Researcher: The target is a tetratricopeptide repeat protein from Cyanophyceae, possibly a single domain of it.

Target sequence: MTRQAFEKEAEAASLIAETLDAEPTRSVLHCSAASLAIESGEFQTAERLIAITLSGNPRPEIAEELKDLFIQINLNQYLKRQGIDLDINELRELVNQ

Starting antibody Fv: VH: EVQLQQSGPELVKPGASVKISCKASGYTFTKHTMNWVKQSPEKSLEWIGEMYPGTGTVTYNQNFKAKATLTVDQSSSTAYMQLKSLTSEDSAVYYCARERELGPHYDGFALDVWGTGTTVTVSS VL: DIQMTQSPASLSASVGATVTITCRTSENVLKFLAWYQQRQGKSPQLLVYAASKLADGVPSRFSGSGSGTQYSLKINSLQSEDVARYYCQHQFDYPFTFGGGTQLEIK

Modelled complex:
């Protein structure tokens, strides 16, 4: 994913933030920017975008996607801190069954 | 294939209520927001509201909040709209319509599959 | 609520012609705009989403364009099966609203 694509999505999200009632557009643009940030390794930026979006009134389906992204960012590190060494492939199989 | 099959036509008296069903098939019902749209005799389309079956959350157009109640039965993959206190102005064709899947990257909102339509006629 | 003004309200054109239907919005909808086709007695069908992306199975003679408050649906090489009513819709901000529709006929 290119840096330029991330920057365009972030610009769109910033524009929508100035119009606080524009849903579902505000939440989808923030969600897209968060996903691009994750793909670019910008995890702190992604967490900030997720938090800002969830603190408003996001469309429910987008809210669930944001929660999934938040778990995706943080689950592996949380498990490591708890002393749990879980293979990403094992986790994928468990989730997909 | 994705299909939204609606219940048949309704002829009702003023003041009555009607409940329209929309049975979904061919996709994961809980992953797509379901919308309801009114088409009046003048062929004007009006958005009534949306229901996300995954959480049960409903967003209504304020113009319809006192008229319509949106519900789902996940076990039968069926969405419902109840219209109450019917008047002649409620005579219309009513559609359910599925929101297309968005995924983590935005690629456009749209109602990509529409139901078969349910004609409601309120006798005056 | 965002007002959606479609023009023309009706139009008539010959097979093979190119026609354009416009949708003006009362505020910037950032290309959160879709176009639907409804043939007589049928349910609407999605043609275009995100202002310019063709839905699956839609002939390439249909195209969408626009940004800001001005959007267009263009039909090249008009066919007899294109007789229908066409609607624009935004999904930028609640409530979602539709244009008043454009009736297309073959002359």

Modeller: All structures and binding changes here are a computational model's predictions, not measurements.

Researcher: Numbering each chain sequentially, the first round takes heavy Tyr52 to Met, heavy Phe109 to Tyr and light Tyr94 to Val. The originals touch target Pro60 and Glu61; Pro24, Val28 and Arg59; and Glu23 and Pro24, respectively. What happens?

Modeller: The variant is far less likely to bind than the start, by the model. No reliable pose emerges, so the cause is uncertain, though removing two aromatic rings may sacrifice packing.

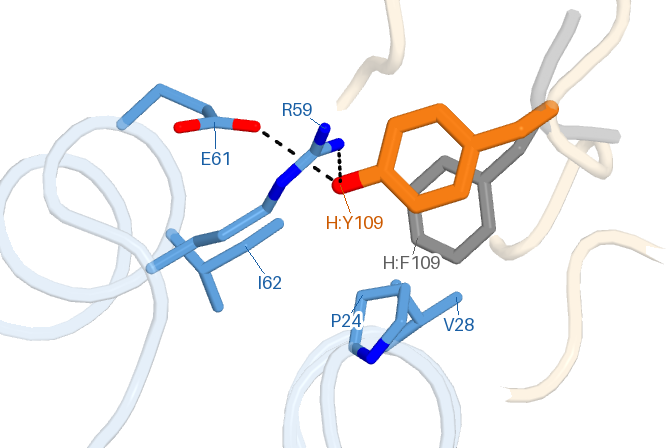
Heavy Phe109 to Tyr near target Pro24, Val28 and Arg59, with the old side chain gray, the new one orange and target residues blue. These views use one predicted model apiece and draw its polar contacts as dashes; only those that persist from model to model count as bonds in the text.

Researcher: In light CDR3, Asp93 touches target Ala22, Tyr94 pairs backbones with target Glu23, and Tyr94 and Phe96 lie against target Pro24. What about Asp93 to Thr, Tyr94 to Thr and Phe96 to His?

Modeller: A large predicted loss, again without a dependable pose. Proline stacks well against aromatic rings, so smaller or more polar replacements may cover target Pro24 poorly.

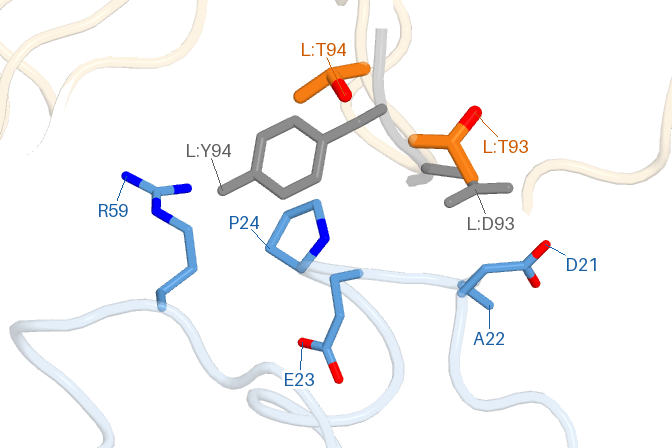
Light Asp93 to Thr and Tyr94 to Thr, beside target Ala22, Glu23 and Pro24.

Researcher: Heavy Glu50 forms a salt bridge with target Arg59, and heavy Tyr106 rests on target Val28. How do Glu50 to Asp and Tyr106 to Ile fare?

Modeller: Predicted affinity is lower, and the placement is too uncertain to read contacts. Aspartate keeps the charge but may fall short of the arginine, while isoleucine lacks a flat ring.

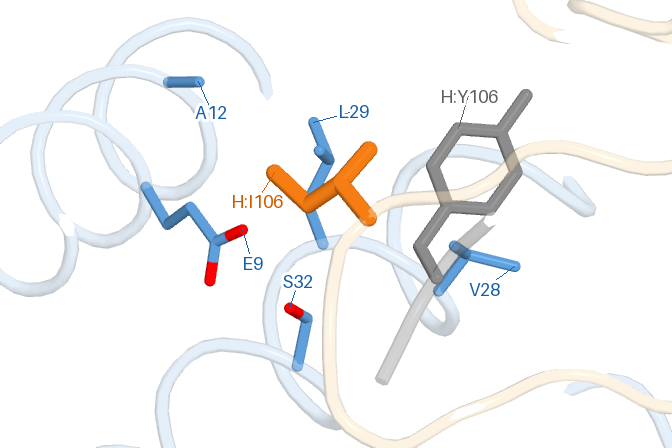
Heavy Tyr106 to Ile, near target Val28, Leu29 and Ser32.

Researcher: Next are heavy Glu99 to Asp and Pro104 to Trp, in CDR3. Glu99 also bridges to target Arg59; Pro104 touches target Glu65 and hydrogen-bonds through its backbone to target Ser35.

Modeller: They are predicted to weaken binding greatly. Without a credible pose, a shortened acid and an oversized ring are both only suspects. The start remains the incumbent.

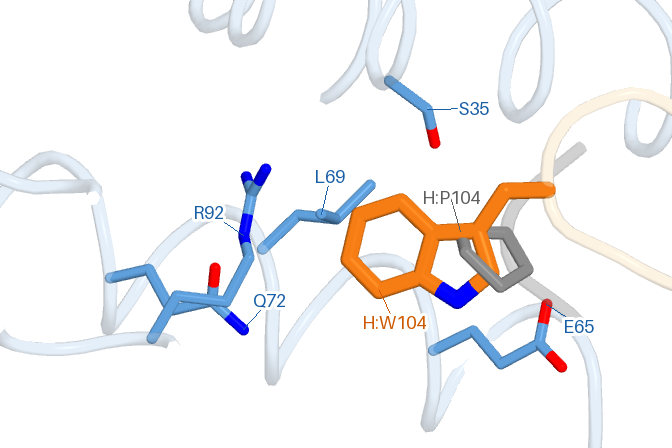
Heavy Pro104 to Trp, near target Ser35 and Glu65.

Researcher: What about heavy Pro104 to Tyr, heavy His105 to Pro and light Phe92 to Tyr? His105 touches target Ser35 and Leu36 and hydrogen-bonds to Glu39. Phe92 covers target Ala22 and Thr25, with a backbone hydrogen bond to the latter.

Modeller: A predicted gain, and all three enter the incumbent. Heavy Tyr104 lies against target Cys31 and Glu65, heavy Pro105 keeps target Leu36, and light Tyr92 preserves the old contacts. The hydrogen bonds to target Ser35 and Glu39 disappear. Tyrosine's reach and proline's stiffness may compensate, but no single mutation can take the credit.

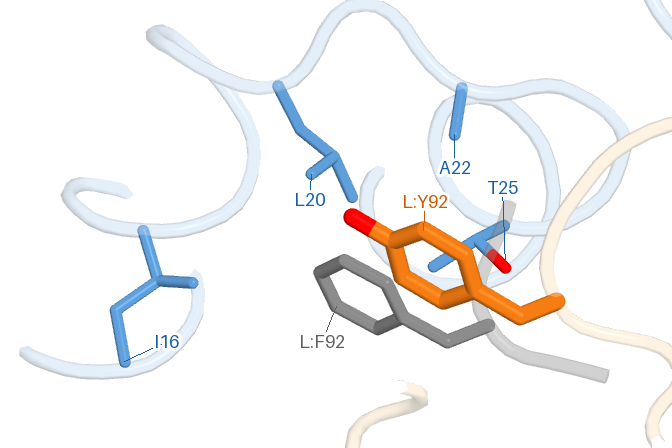
Light Phe92 to Tyr, beside target Ala22 and Thr25.

Researcher: From there, what do light Tyr92 to Val and Tyr94 to Thr do? Those tyrosines span target Ala22 through Thr25.

Modeller: They are predicted to be very harmful, leaving no trustworthy pose. Short, branched side chains probably cannot cover that stretch as rings do.

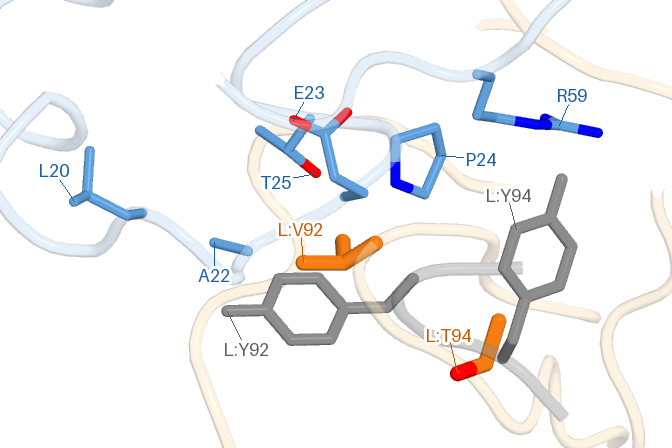
Light Tyr92 to Val and Tyr94 to Thr, by target Ala22, Glu23, Pro24 and Thr25.

Researcher: Heavy Thr55, in CDR2, touches target Glu64, and light Leu30, in CDR1, grazes target Thr25. Suppose Thr55 to Ile and Leu30 to Ser.

Modeller: Predicted affinity is much lower. Heavy Ile55 still meets target Glu64, while light Ser30 has no lasting contact. Such modest changes do not explain the size of the drop.

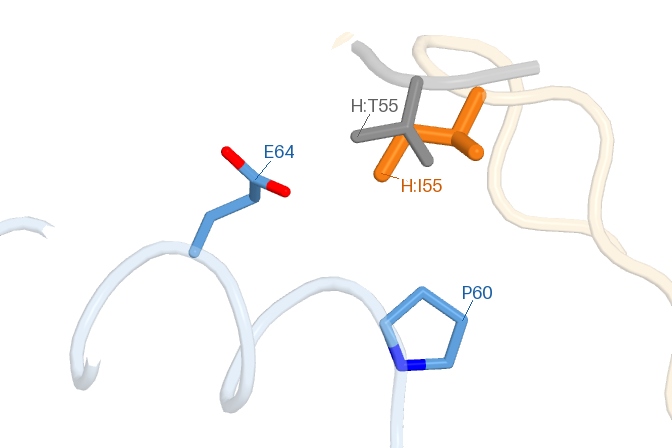
Heavy Thr55 to Ile, near target Pro60 and Glu64.

Researcher: And heavy Thr55 to Val with Thr57 to His? These threonines touch target Glu64 and Pro60, respectively.

Modeller: That pair is less likely to bind, by the model. Heavy His57 keeps target Pro60, but heavy Val55 leaves target Glu64 and only brushes Pro60. Heavy Glu99 also comes near the like-charged target Glu61. Both replacements at heavy 55 remove a hydroxyl, which may suit this acidic patch.

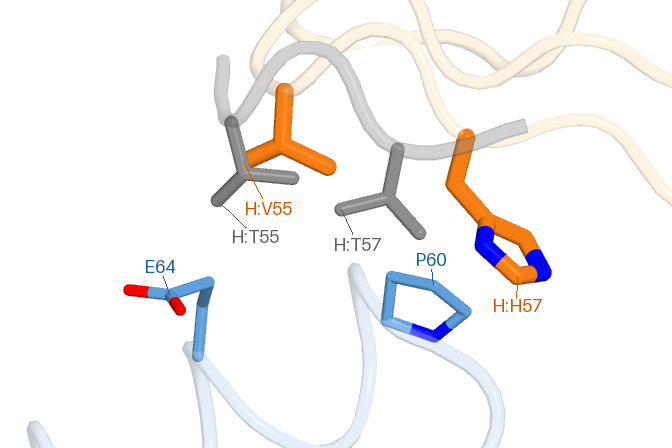
Heavy Thr55 to Val and Thr57 to His, near target Pro60 and Glu64.

Researcher: In heavy CDR3, Leu102 touches target Glu61, while Tyr106 contacts target Val28 and hydrogen-bonds through its backbone to target Ser32. What of Leu102 to Phe and Tyr106 to Phe?

Modeller: Together they are predicted to strengthen binding, and both join the incumbent. Heavy Phe102 settles on target Val28 and Ile62, heavy Phe106 adds target Leu29, and heavy Tyr104 gains target Ser32 and Ser35. Nonpolar rings probably suit this hydrophobic helix surface. That seems to outweigh light Phe32 leaving target Val28 and Leu29, heavy Tyr52 leaving target Pro60, and heavy Glu99 nearing target Glu61.

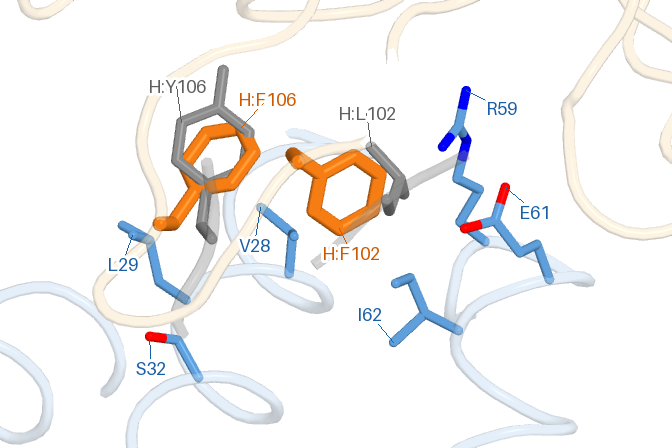
Heavy Leu102 to Phe and Tyr106 to Phe, around target Val28, Leu29 and Ile62.

Researcher: Both phenylalanines now touch target Val28. What follows from heavy Phe102 to Leu and Phe106 to Ile?

Modeller: The predicted loss is large. Heavy Leu102 retains only target Ile62, and heavy Ile106 touches target Glu9 and Leu29 but loses the backbone bond to Ser32. Neither covers target Val28, suggesting that shape matters as well as hydrophobicity.

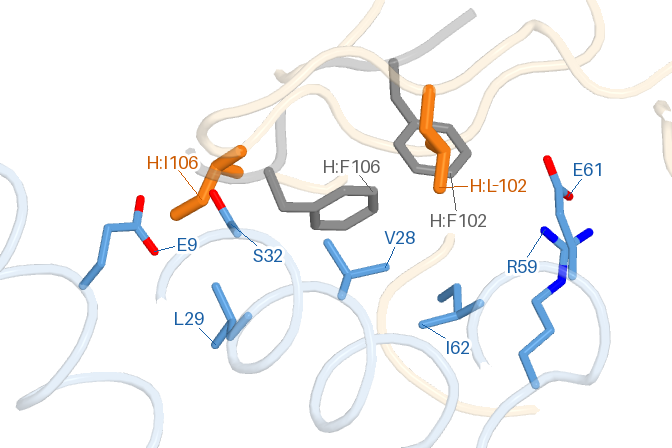
Heavy Phe102 to Leu and Phe106 to Ile, around target Val28, Leu29 and Ile62.

Researcher: Heavy Tyr52 sits against target Glu61. Light Asp93 touches target Ala22 and hydrogen-bonds to the backbone of target Glu23. How about Tyr52 to Ser and Asp93 to Ser?

Modeller: This variant is more likely to bind, by the model, and becomes the incumbent. Heavy Ser52 only skims target Glu61, which heavy Thr55 now contacts. Light Ser93 keeps target Ala22 without the hydrogen bond, and the heavy Phe106 backbone gains one to target Glu9. Removing an acid near target Asp21 and Glu23 may ease repulsion, or less bulk at heavy 52 may improve seating.

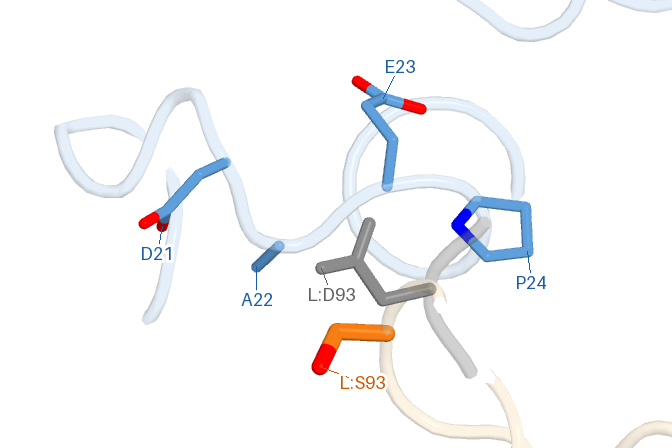
Light Asp93 to Ser, near target Asp21, Ala22 and Glu23.

Researcher: Now heavy Pro105 to Thr, light Phe32 to Tyr and light Tyr92 to Phe. The proline touches target Leu36, and both rings touch target Thr25.

Modeller: The set is predicted to be harmful. The light chain rings keep their contacts, but heavy Thr105 trades target Leu36 for Glu9. Heavy Tyr104 leaves target Cys31, Ser32 and Ser35 for Thr2, Ala5 and Leu36. Proline may have been holding that loop in position.

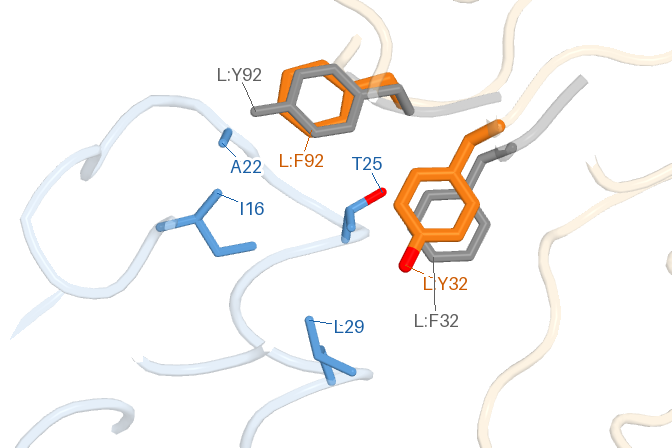
Light Phe32 to Tyr and Tyr92 to Phe, near target Ala22 and Thr25.

Researcher: Heavy Phe109 lies against target Pro24, Val28 and Arg59, and light Tyr94 against target Glu23 and Pro24. What about Phe109 to Glu and Tyr94 to Phe?

Modeller: Predicted affinity is far lower. Light Phe94 keeps the same contacts. Heavy Glu109 forms a salt bridge to target Arg59, but heavy Glu99 loses its own, and the ring's packing vanishes. Exchanging one bridge for another probably cannot repay that.

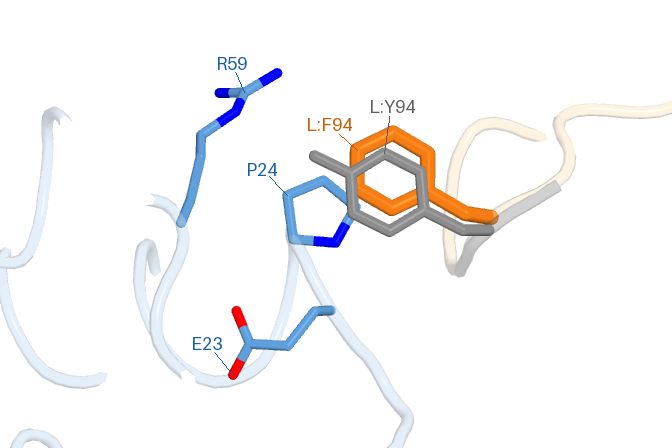
Light Tyr94 to Phe, beside target Glu23, Pro24 and Arg59.

Researcher: Take heavy Ser52 to Arg with heavy Phe109 to Asn. The serine grazes target Glu61, and the ring contacts target Pro24, Val28 and Arg59.

Modeller: They are predicted to weaken binding sharply. Heavy Arg52 bridges to target Glu61 but crowds the positive target Arg59, and heavy Asn109 makes no stable contact. The heavy Glu99 bridge goes, as do contacts from heavy Thr55 and Thr57. Repulsion and lost packing could both contribute.

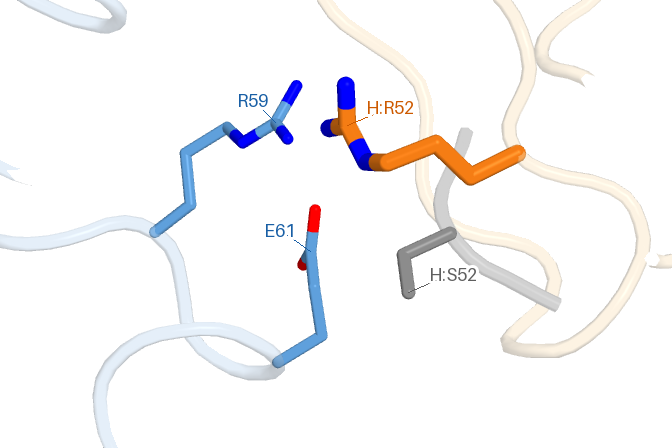
Heavy Ser52 to Arg, near target Arg59 and Glu61.

Researcher: Heavy Phe106 covers target Val28 and Leu29, with backbone bonds to target Glu9 and Ser32. Light Leu30 just reaches target Ile16. How do Phe106 to Ile and Leu30 to Phe compare?

Modeller: The result is a predicted loss. Heavy Ile106 keeps the packing and the bond to target Glu9, but not the bond to Ser32. Light Phe30 finds no consistent partner. Isoleucine's branching may disturb the loop backbone, though it never appears alone.

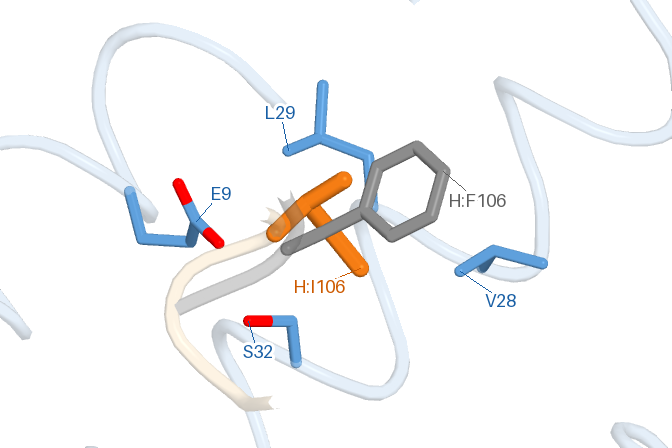
Heavy Phe106 to Ile, among target Glu9, Val28, Leu29 and Ser32.

Researcher: What about heavy Glu50 to Tyr, heavy Phe109 to Tyr and light Tyr94 to Phe? The first two contact target Arg59, Phe109 also covers target Pro24 and Val28, and Tyr94 meets target Glu23 and Pro24.

Modeller: The variant is much less likely to bind, by the model. Heavy Tyr50 offers target Arg59 a hydrogen bond and packing instead of a salt bridge. Heavy Tyr109 keeps target Pro24 and Val28 but loses Arg59, while light Phe94 holds its contacts. A weaker grip on the arginine is a plausible cause.

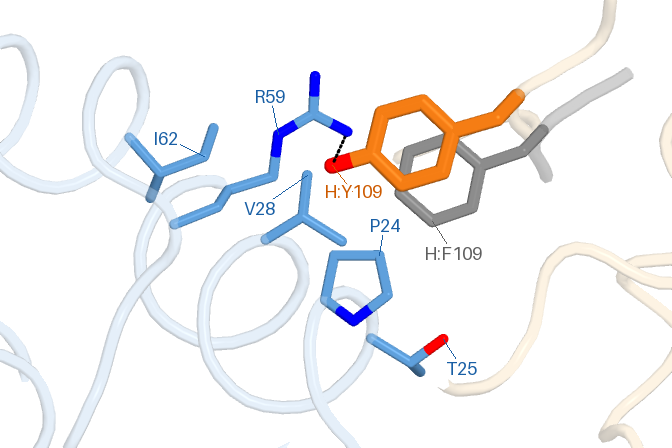
Heavy Phe109 to Tyr, near target Pro24, Val28 and Arg59.

Researcher: Which design is best overall?

Modeller: The incumbent from round eleven, with predicted affinity far higher than the start and a confidently modelled interface. It carries heavy Ser52, Phe102, Tyr104, Pro105 and Phe106, plus light Tyr92 and Ser93.

Final sequence: VH: EVQLQQSGPELVKPGASVKISCKASGYTFTKHTMNWVKQSPEKSLEWIGEMSPGTGTVTYNQNFKAKATLTVDQSSSTAYMQLKSLTSEDSAVYYCAREREFGYPFDGFALDVWGTGTTVTVSS VL: DIQMTQSPASLSASVGATVTITCRTSENVLKFLAWYQQRQGKSPQLLVYAASKLADGVPSRFSGSGSGTQYSLKINSLQSEDVARYYCQHQYSYPFTFGGGTQLEIK

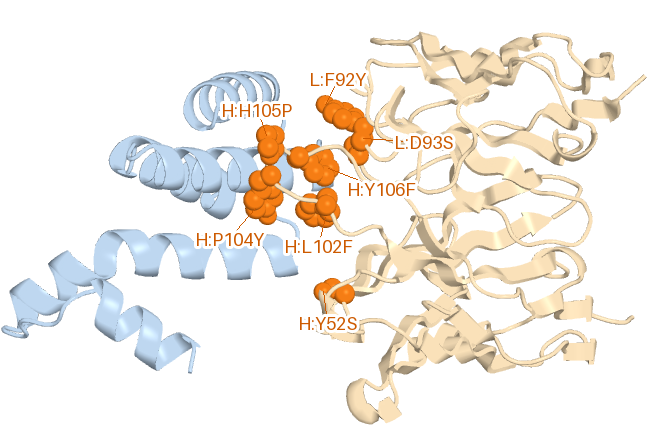
The final complex, with the target pale blue, the binder pale orange and side chains that differ from the start as orange spheres.

Researcher: What does this target want from a binder?

Modeller: The predictions favor phenylalanines at heavy 102, 106 and 109 around target Val28, and glutamates at heavy 50 and 99 paired with target Arg59. Heavy Tyr104 and Pro105 cover the helix from target Cys31 to Leu36. Light Phe32, Tyr92, Tyr94 and Phe96 lay rings along target Ala22 to Thr25, supported by backbone hydrogen bonds. Small polar residues suit heavy 52, 55 and 57 and light 93, beside the target's acidic patches.

The predictions disfavor replacing the central rings with aliphatic or polar side chains, shortening or removing the glutamates, and putting positive charge beside target Arg59. Because mutations always come in groups, each individual preference remains an inference.